Single edits to a minibinder against an ACT domain-containing protein

The target was an ACT domain-containing protein, and the binder was a 77-residue minibinder.

Target sequence: MRVKQISIFLENKKGRLWKALSTLAEAGINLRALSLADTSEFGILRLIVPEPQEAAAVLEDKGFVVKIKDVVAVEMDDRPGGLSSILEVLKDYDLNLDYIYAFVHEKKDKAILFMSTEDLDALEGALRDAGVRMVPPEEVYSL

Starting binder: SDEEKFRLLRRKARRRARRAGFDASEDTLEELVVLSNGDRLTAIYKVSSPDGSIDLFLALILDDDGIRISFSYSFHN

Predicted complex (target, then binder):
Amino acid sequence: MRVKQISIFLENKKGRLWKALSTLAEAGINLRALSLADTSEFGILRLIVPEPQEAAAVLEDKGFVVKIKDVVAVEMDDRPGGLSSILEVLKDYDLNLDYIYAFVHEKKDKAILFMSTEDLDALEGALRDAGVRMVPPEEVYSL
Amino acid sequence: SDEEKFRLLRRKARRRARRAGFDASEDTLEELVVLSNGDRLTAIYKVSSPDGSIDLFLALILDDDGIRISFSYSFHN
Repeated sequence: MRVKQISIFLENKKGRLWKALSTLAEAGINLRALSLADTSEFGILRLIVPEPQEAAAVLEDKGFVVKIKDVVAVEMDDRPGGLSSILEVLKDYDLNLDYIYAFVHEKKDKAILFMSTEDLDALEGALRDAGVRMVPPEEVYSL
Repeated sequence: SDEEKFRLLRRKARRRARRAGFDASEDTLEELVVLSNGDRLTAIYKVSSPDGSIDLFLALILDDDGIRISFSYSFHN
């Protein structure tokens, strides 16, 4: 079960982050989750949206460089130790995670952890073996 | 008002940062974006570990469905 994620590459420029988010808001595109990471040369904005192809097209029309890729979403307890419990389960599976980020709704006890790796089949297999609940895309988009 | 709602989002961002083990005093939470568009407010904050080796990014969205929070870590050598 895989979720589509948009990656937007941001030059280290004042206002580019604001412009990307404003563009999506003006187009009426609902965000479900958002992650920001920096490198020495640029930032990467990662988004979970219900209609990733539409969001990518809107951003590309404004000159943004956009990629869509698959990630896996897992259910996690929203309390101390929730993240480390999942990472502990996975440490024996020789997985090289590219990145992770989490999403919570304020009034819920559960969170969703998004994970990326080059070998998504191996990640899904490890999660099944460990009994970690993977969240289907339709449930992610309804949050 | 939008001002009151953004103050609420900042307060929740500080609370979440503290749960993650970061010092989230009033001056340590850097505001990267605040955006109001109709019924949706978006705020993004950054807080760094004391030695600068880890950044925590917090993105908060307030709309008719409530408050949603995303958080991620960036590591520096």

The site took in a target helix carrying L17, W18 and L21, a strand running from R32 to L36, and a strand around A102 that paired with the binder's fourth strand. All structures and binding outcomes described here came from computation, and none was measured.

The first candidate, F to Y at position 71, left the calculated outcome essentially unchanged. Either ring, on the binder's fourth strand, rested against target A102 while the backbone paired with that residue. The added hydroxyl found no partner, and F71 stayed.

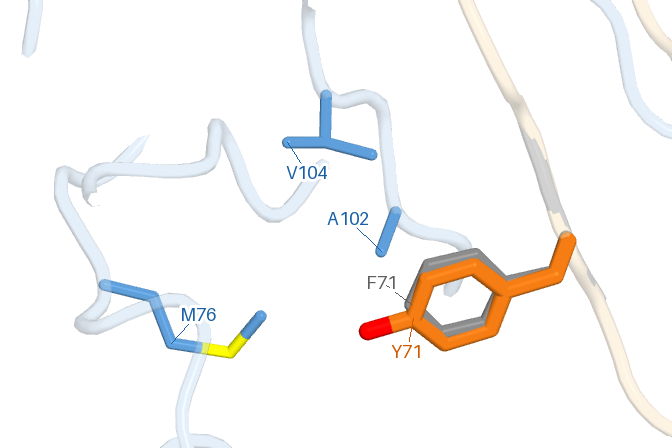
F to Y at position 71 (old side chain gray, new orange) near target M76, A102 and V104 (blue). Throughout, dashed lines are the polar contacts of just the one model drawn; only those that persist from model to model count as bonds in the text.

S to V at position 70 was strongly disfavored by the calculation. The serine had touched target L34 and hydrogen-bonded to its backbone. Valine cannot make that side-chain bond, and the candidate had no reliable predicted placement.

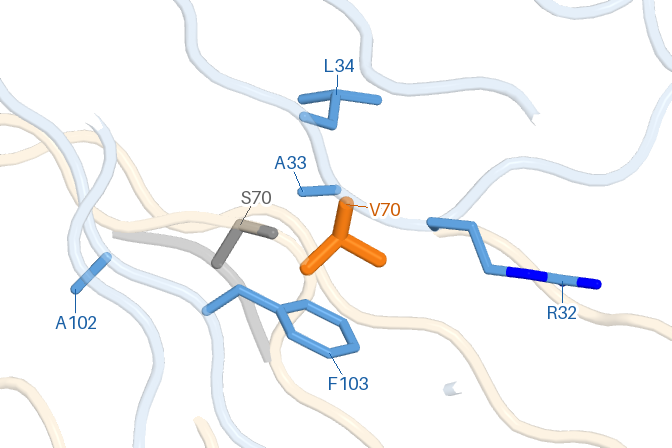
S to V at position 70, overlaid on the earlier pose, near target A33, L34 and F103.

With L to F at position 35, on the binder's first strand, the calculation showed no real preference. Phenylalanine covered target W18, L21 and S22 as leucine had, so extra hydrophobic bulk apparently added little. Leucine was retained.

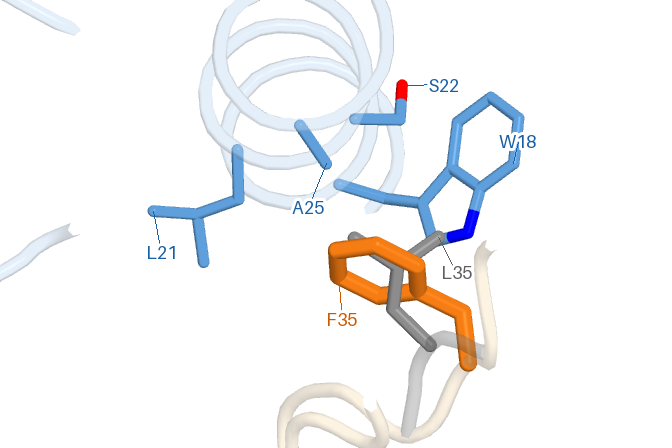
L to F at position 35 beside target W18, L21 and S22.

L to H at position 35 was strongly favored by the calculation and gave the best design so far. Histidine met the same three helix residues. Nearby, binder V34 gained a backbone hydrogen bond to target W18, and binder R40 and T42 reached target L31 and L21, respectively, although binder N37 lost its bond to target A25. A smaller, more polar ring may have seated this edge better than phenylalanine did.

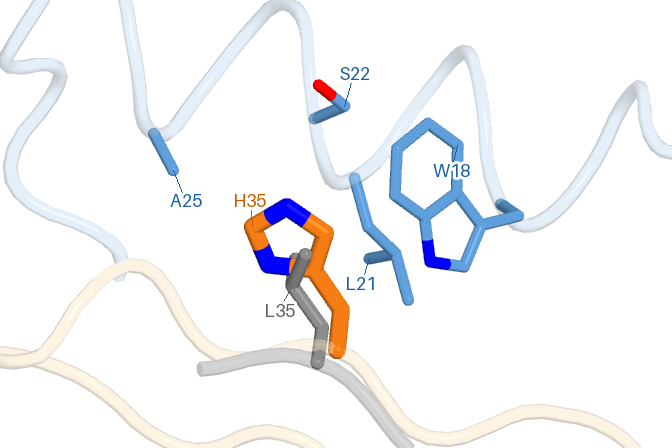
L to H at position 35 beside target W18, L21 and S22.

The calculation favored S to N at position 72, and the edit was carried forward with H35. Both side chains, on the fourth strand, hydrogen-bonded to target S35 and the L36 backbone and lay against target Y101. The contacts did not explain the gain, though the longer amide may have reached these partners with better geometry.

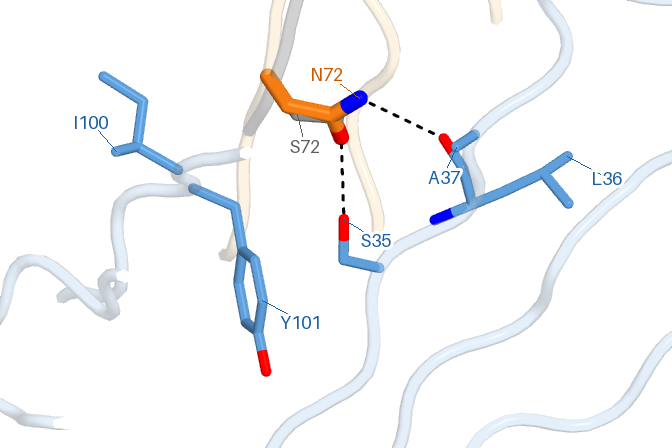
S to N at position 72 near target S35, L36 and Y101.

R to Q at loop position 40 made little difference to the calculation and was not kept. Arginine had bonded to the backbone of target I29 and leaned on L31, whereas glutamine bonded to the L31 backbone and leaned on N30. One long hydrogen-bond donor seemed able to stand in for another.

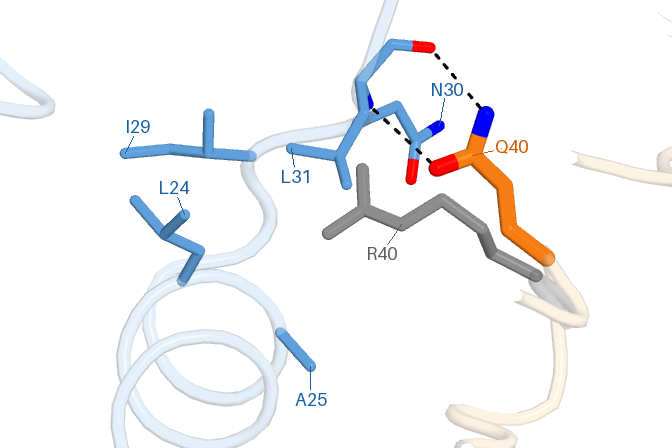
R to Q at position 40 near target I29, N30 and L31.

S to V at position 70, now alongside H35 and N72, was again strongly disfavored. The hydroxyl that bonded to the target L34 backbone was gone, and the binder once more had no dependable modelled position.

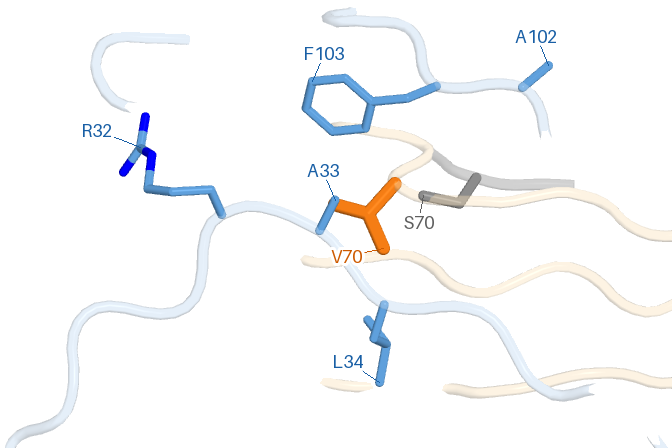
S to V at position 70, superimposed on the earlier pose, near target R32, L34 and A102.

S to W at position 70 was also strongly disfavored, with no trustworthy placement. Together with valine, this suggested that the gap between target L34 and the strand bearing A102 needed a small hydrogen-bonding side chain.

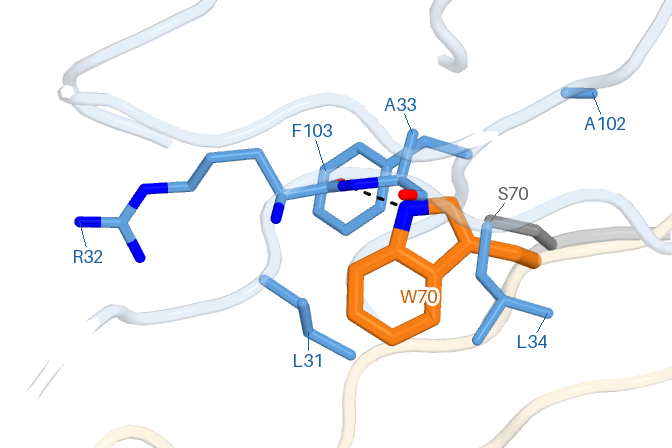
S to W at position 70 among target L31, L34, A102 and F103.

F to Y at position 71, made in the design carrying H35 and N72, was favored by the calculation and joined the best design so far. Its own contacts with target A102 were unchanged. Elsewhere, binder R40 reached target A25, binder R68 bonded to the target L143 backbone, and binder I44 shifted from target L34 and L36 to L17. Since the same edit had been neutral earlier, its value appeared to depend on the other edits.

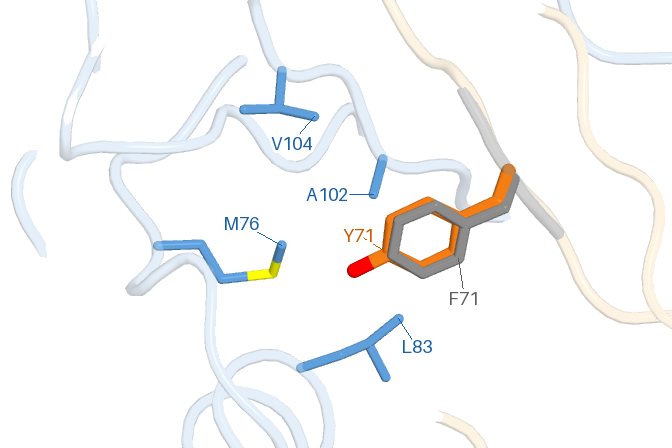
F to Y at position 71 near target M76, L83, A102 and V104.

Returning N to S at position 72 was strongly disfavored. Serine kept the hydrogen bonds to target S35 and L36 but no longer nestled against S35, and the contacts of binder R40 with target A25 and binder R68 with target L143 lapsed. The penalty exceeded the earlier gain from asparagine, hinting that Y71 and N72 worked together.

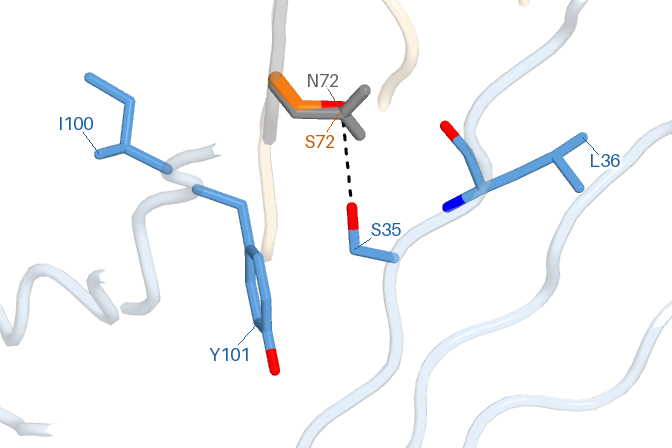
N to S at position 72 near target S35, L36 and Y101.

The calculation disfavored I to E at position 67, on the fourth strand. Backbone pairing with target E106 survived, but a carboxylate now lay near that acidic side chain, and binder K12 no longer pressed against E106. Charge repulsion was a plausible cause.

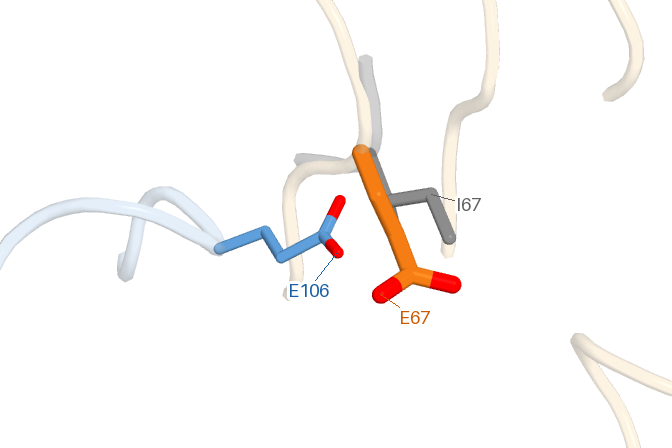
I to E at position 67 next to target E106.

R to E at position 68 was disfavored as well. The edit turned a like-charge approach to target R32 into a salt bridge and kept contact with target F103 and H105. However, the bond to the target L143 backbone disappeared and binder R40 shifted its contacts. An apparently complementary charge was not enough to improve the design.

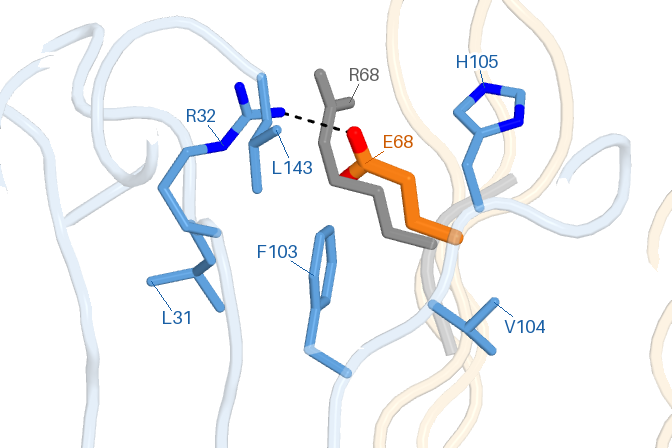
R to E at position 68 among target R32, F103, H105 and L143.

N to H at position 72 was disfavored by the calculation. Histidine still bonded to the target L36 backbone and touched Y101, but it lost the hydrogen bond and close fit to target S35. The rigid ring probably suited this polar spot less well than the amide.

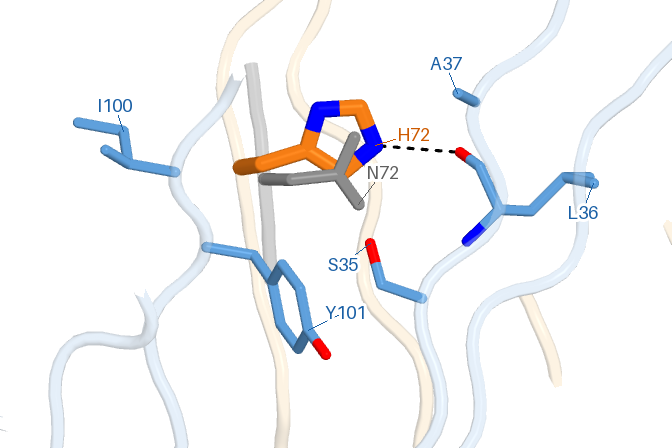
N to H at position 72 near target S35, L36 and Y101.

For I to D at position 67, the calculation was strongly unfavorable. Aspartate retained isoleucine's backbone pairing and contact with target E106, so the contacts did not account for the size of the loss. Both acids placed negative charge at an acidic part of the target, and aspartate's poor fit to β-strands may have added to the cost.

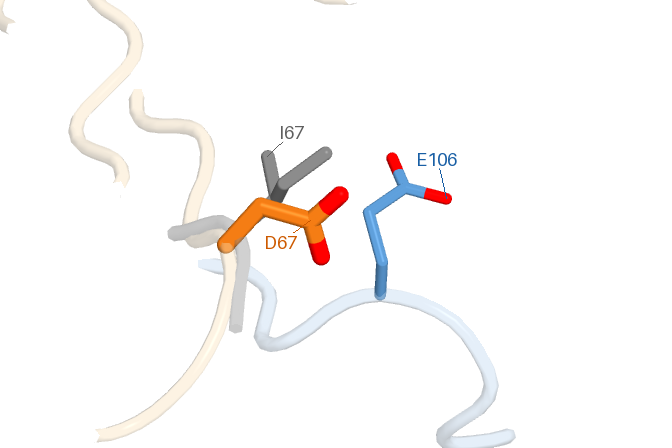
I to D at position 67 next to target E106.

Y to I at position 71 was strongly disfavored. The backbone still paired with target A102, but the side chain no longer rested on it, and binder V34 lost its bond to target W18. An aromatic ring seemed to fill this space in a way the shorter, branched isoleucine could not.

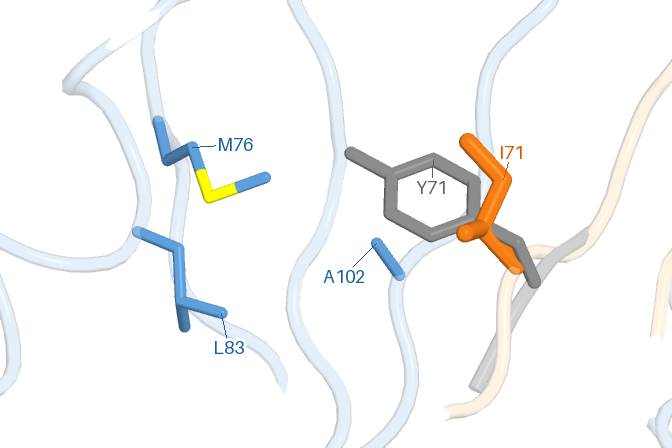
Y to I at position 71 near target M76, L83 and A102.

I to M at position 44, on the second strand, was neither favored nor disfavored. Both side chains lay against target L17, which suggested some freedom of shape for a hydrophobic residue there. Isoleucine remained.

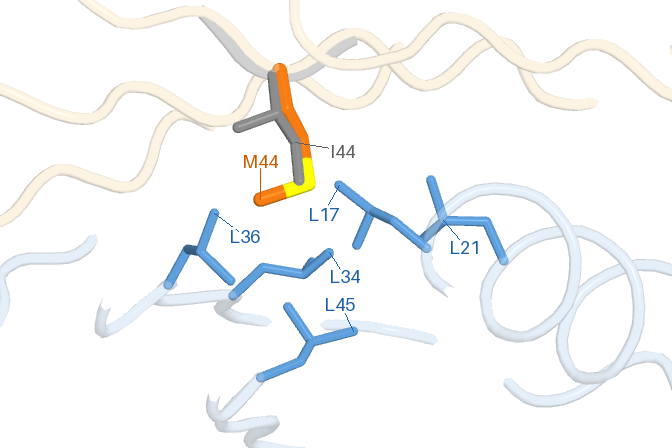
I to M at position 44 among target L17, L21, L34 and L36.

The calculation disfavored A to T at position 59, on the third strand. Alanine had only grazed target L34, while threonine sat against it and bonded to its backbone. Binder I61, however, lost contact with that leucine, so the added bulk may have displaced useful packing.

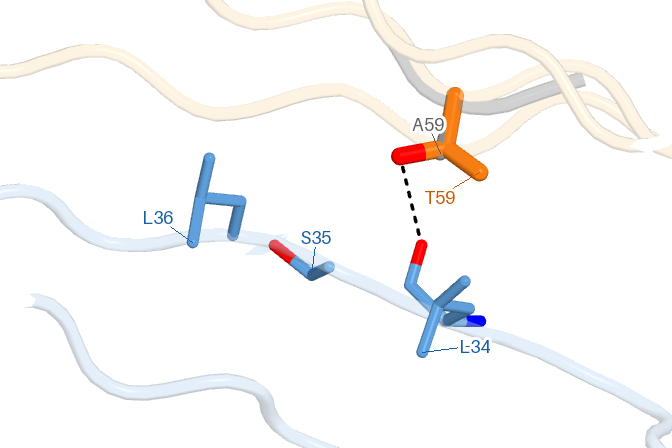
A to T at position 59 near target L34, S35 and L36.

R to Q at position 68 scarcely moved the calculated outcome and was not adopted. Glutamine kept contact with target F103 and H105 while giving up R32 and the bond to L143. Those two contacts thus seemed dispensable, and glutamate's penalty more likely came from its negative charge or the accompanying rearrangement.

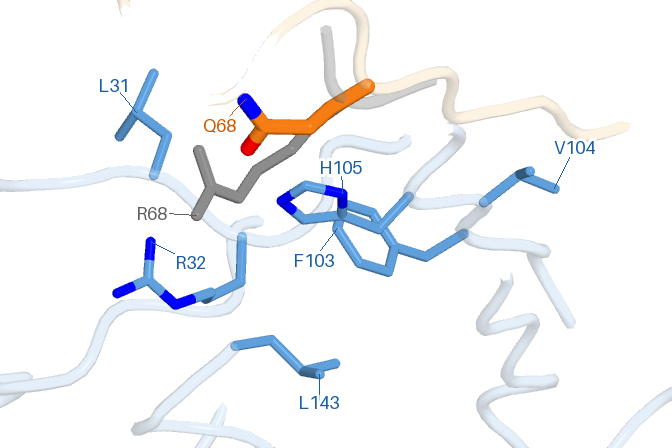
R to Q at position 68 among target R32, F103, H105 and L143.

The best design overall carried L to H at position 35, F to Y at position 71 and S to N at position 72. It was strongly favored over the starting binder by the calculation, and its predicted interface was confident.

Final binder: SDEEKFRLLRRKARRRARRAGFDASEDTLEELVVHSNGDRLTAIYKVSSPDGSIDLFLALILDDDGIRISYNYSFHN

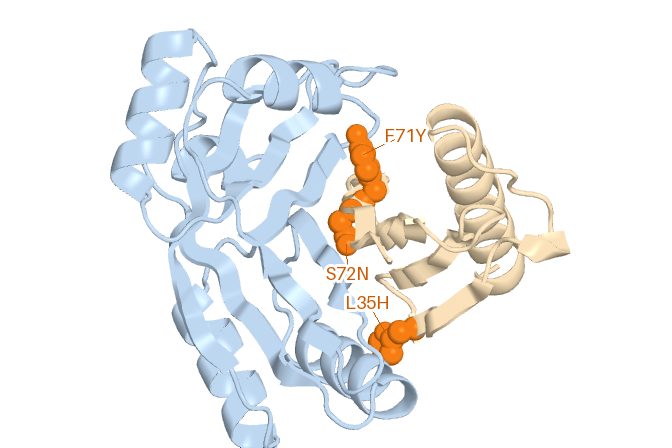
The final complex, with the target pale blue, the binder pale orange and the side chains that differ from the start as orange spheres.

The predictions favored a binder whose fourth strand paired with target A102, V104 and E106 through positions 71, 69 and 67. Along that strand, they favored serine at 70 for the target L34 backbone, an aromatic ring at 71, and asparagine at 72 for target S35 and L36. Tyrosine was the preferred ring once H35 and N72 were present. Against the target helix, histidine at 35 was preferred to leucine or phenylalanine. Arginine or glutamine served at 40 and 68, and isoleucine or methionine at 44. Salt bridges from binder K12 to target E106, and from binder R16 and R19 to target D78, were present in both the starting and final models, but those positions were never edited. The predictions weighed against valine or tryptophan at 70, isoleucine at 71, serine or histidine at 72, threonine in place of alanine at 59, and negative charge at 67 or 68.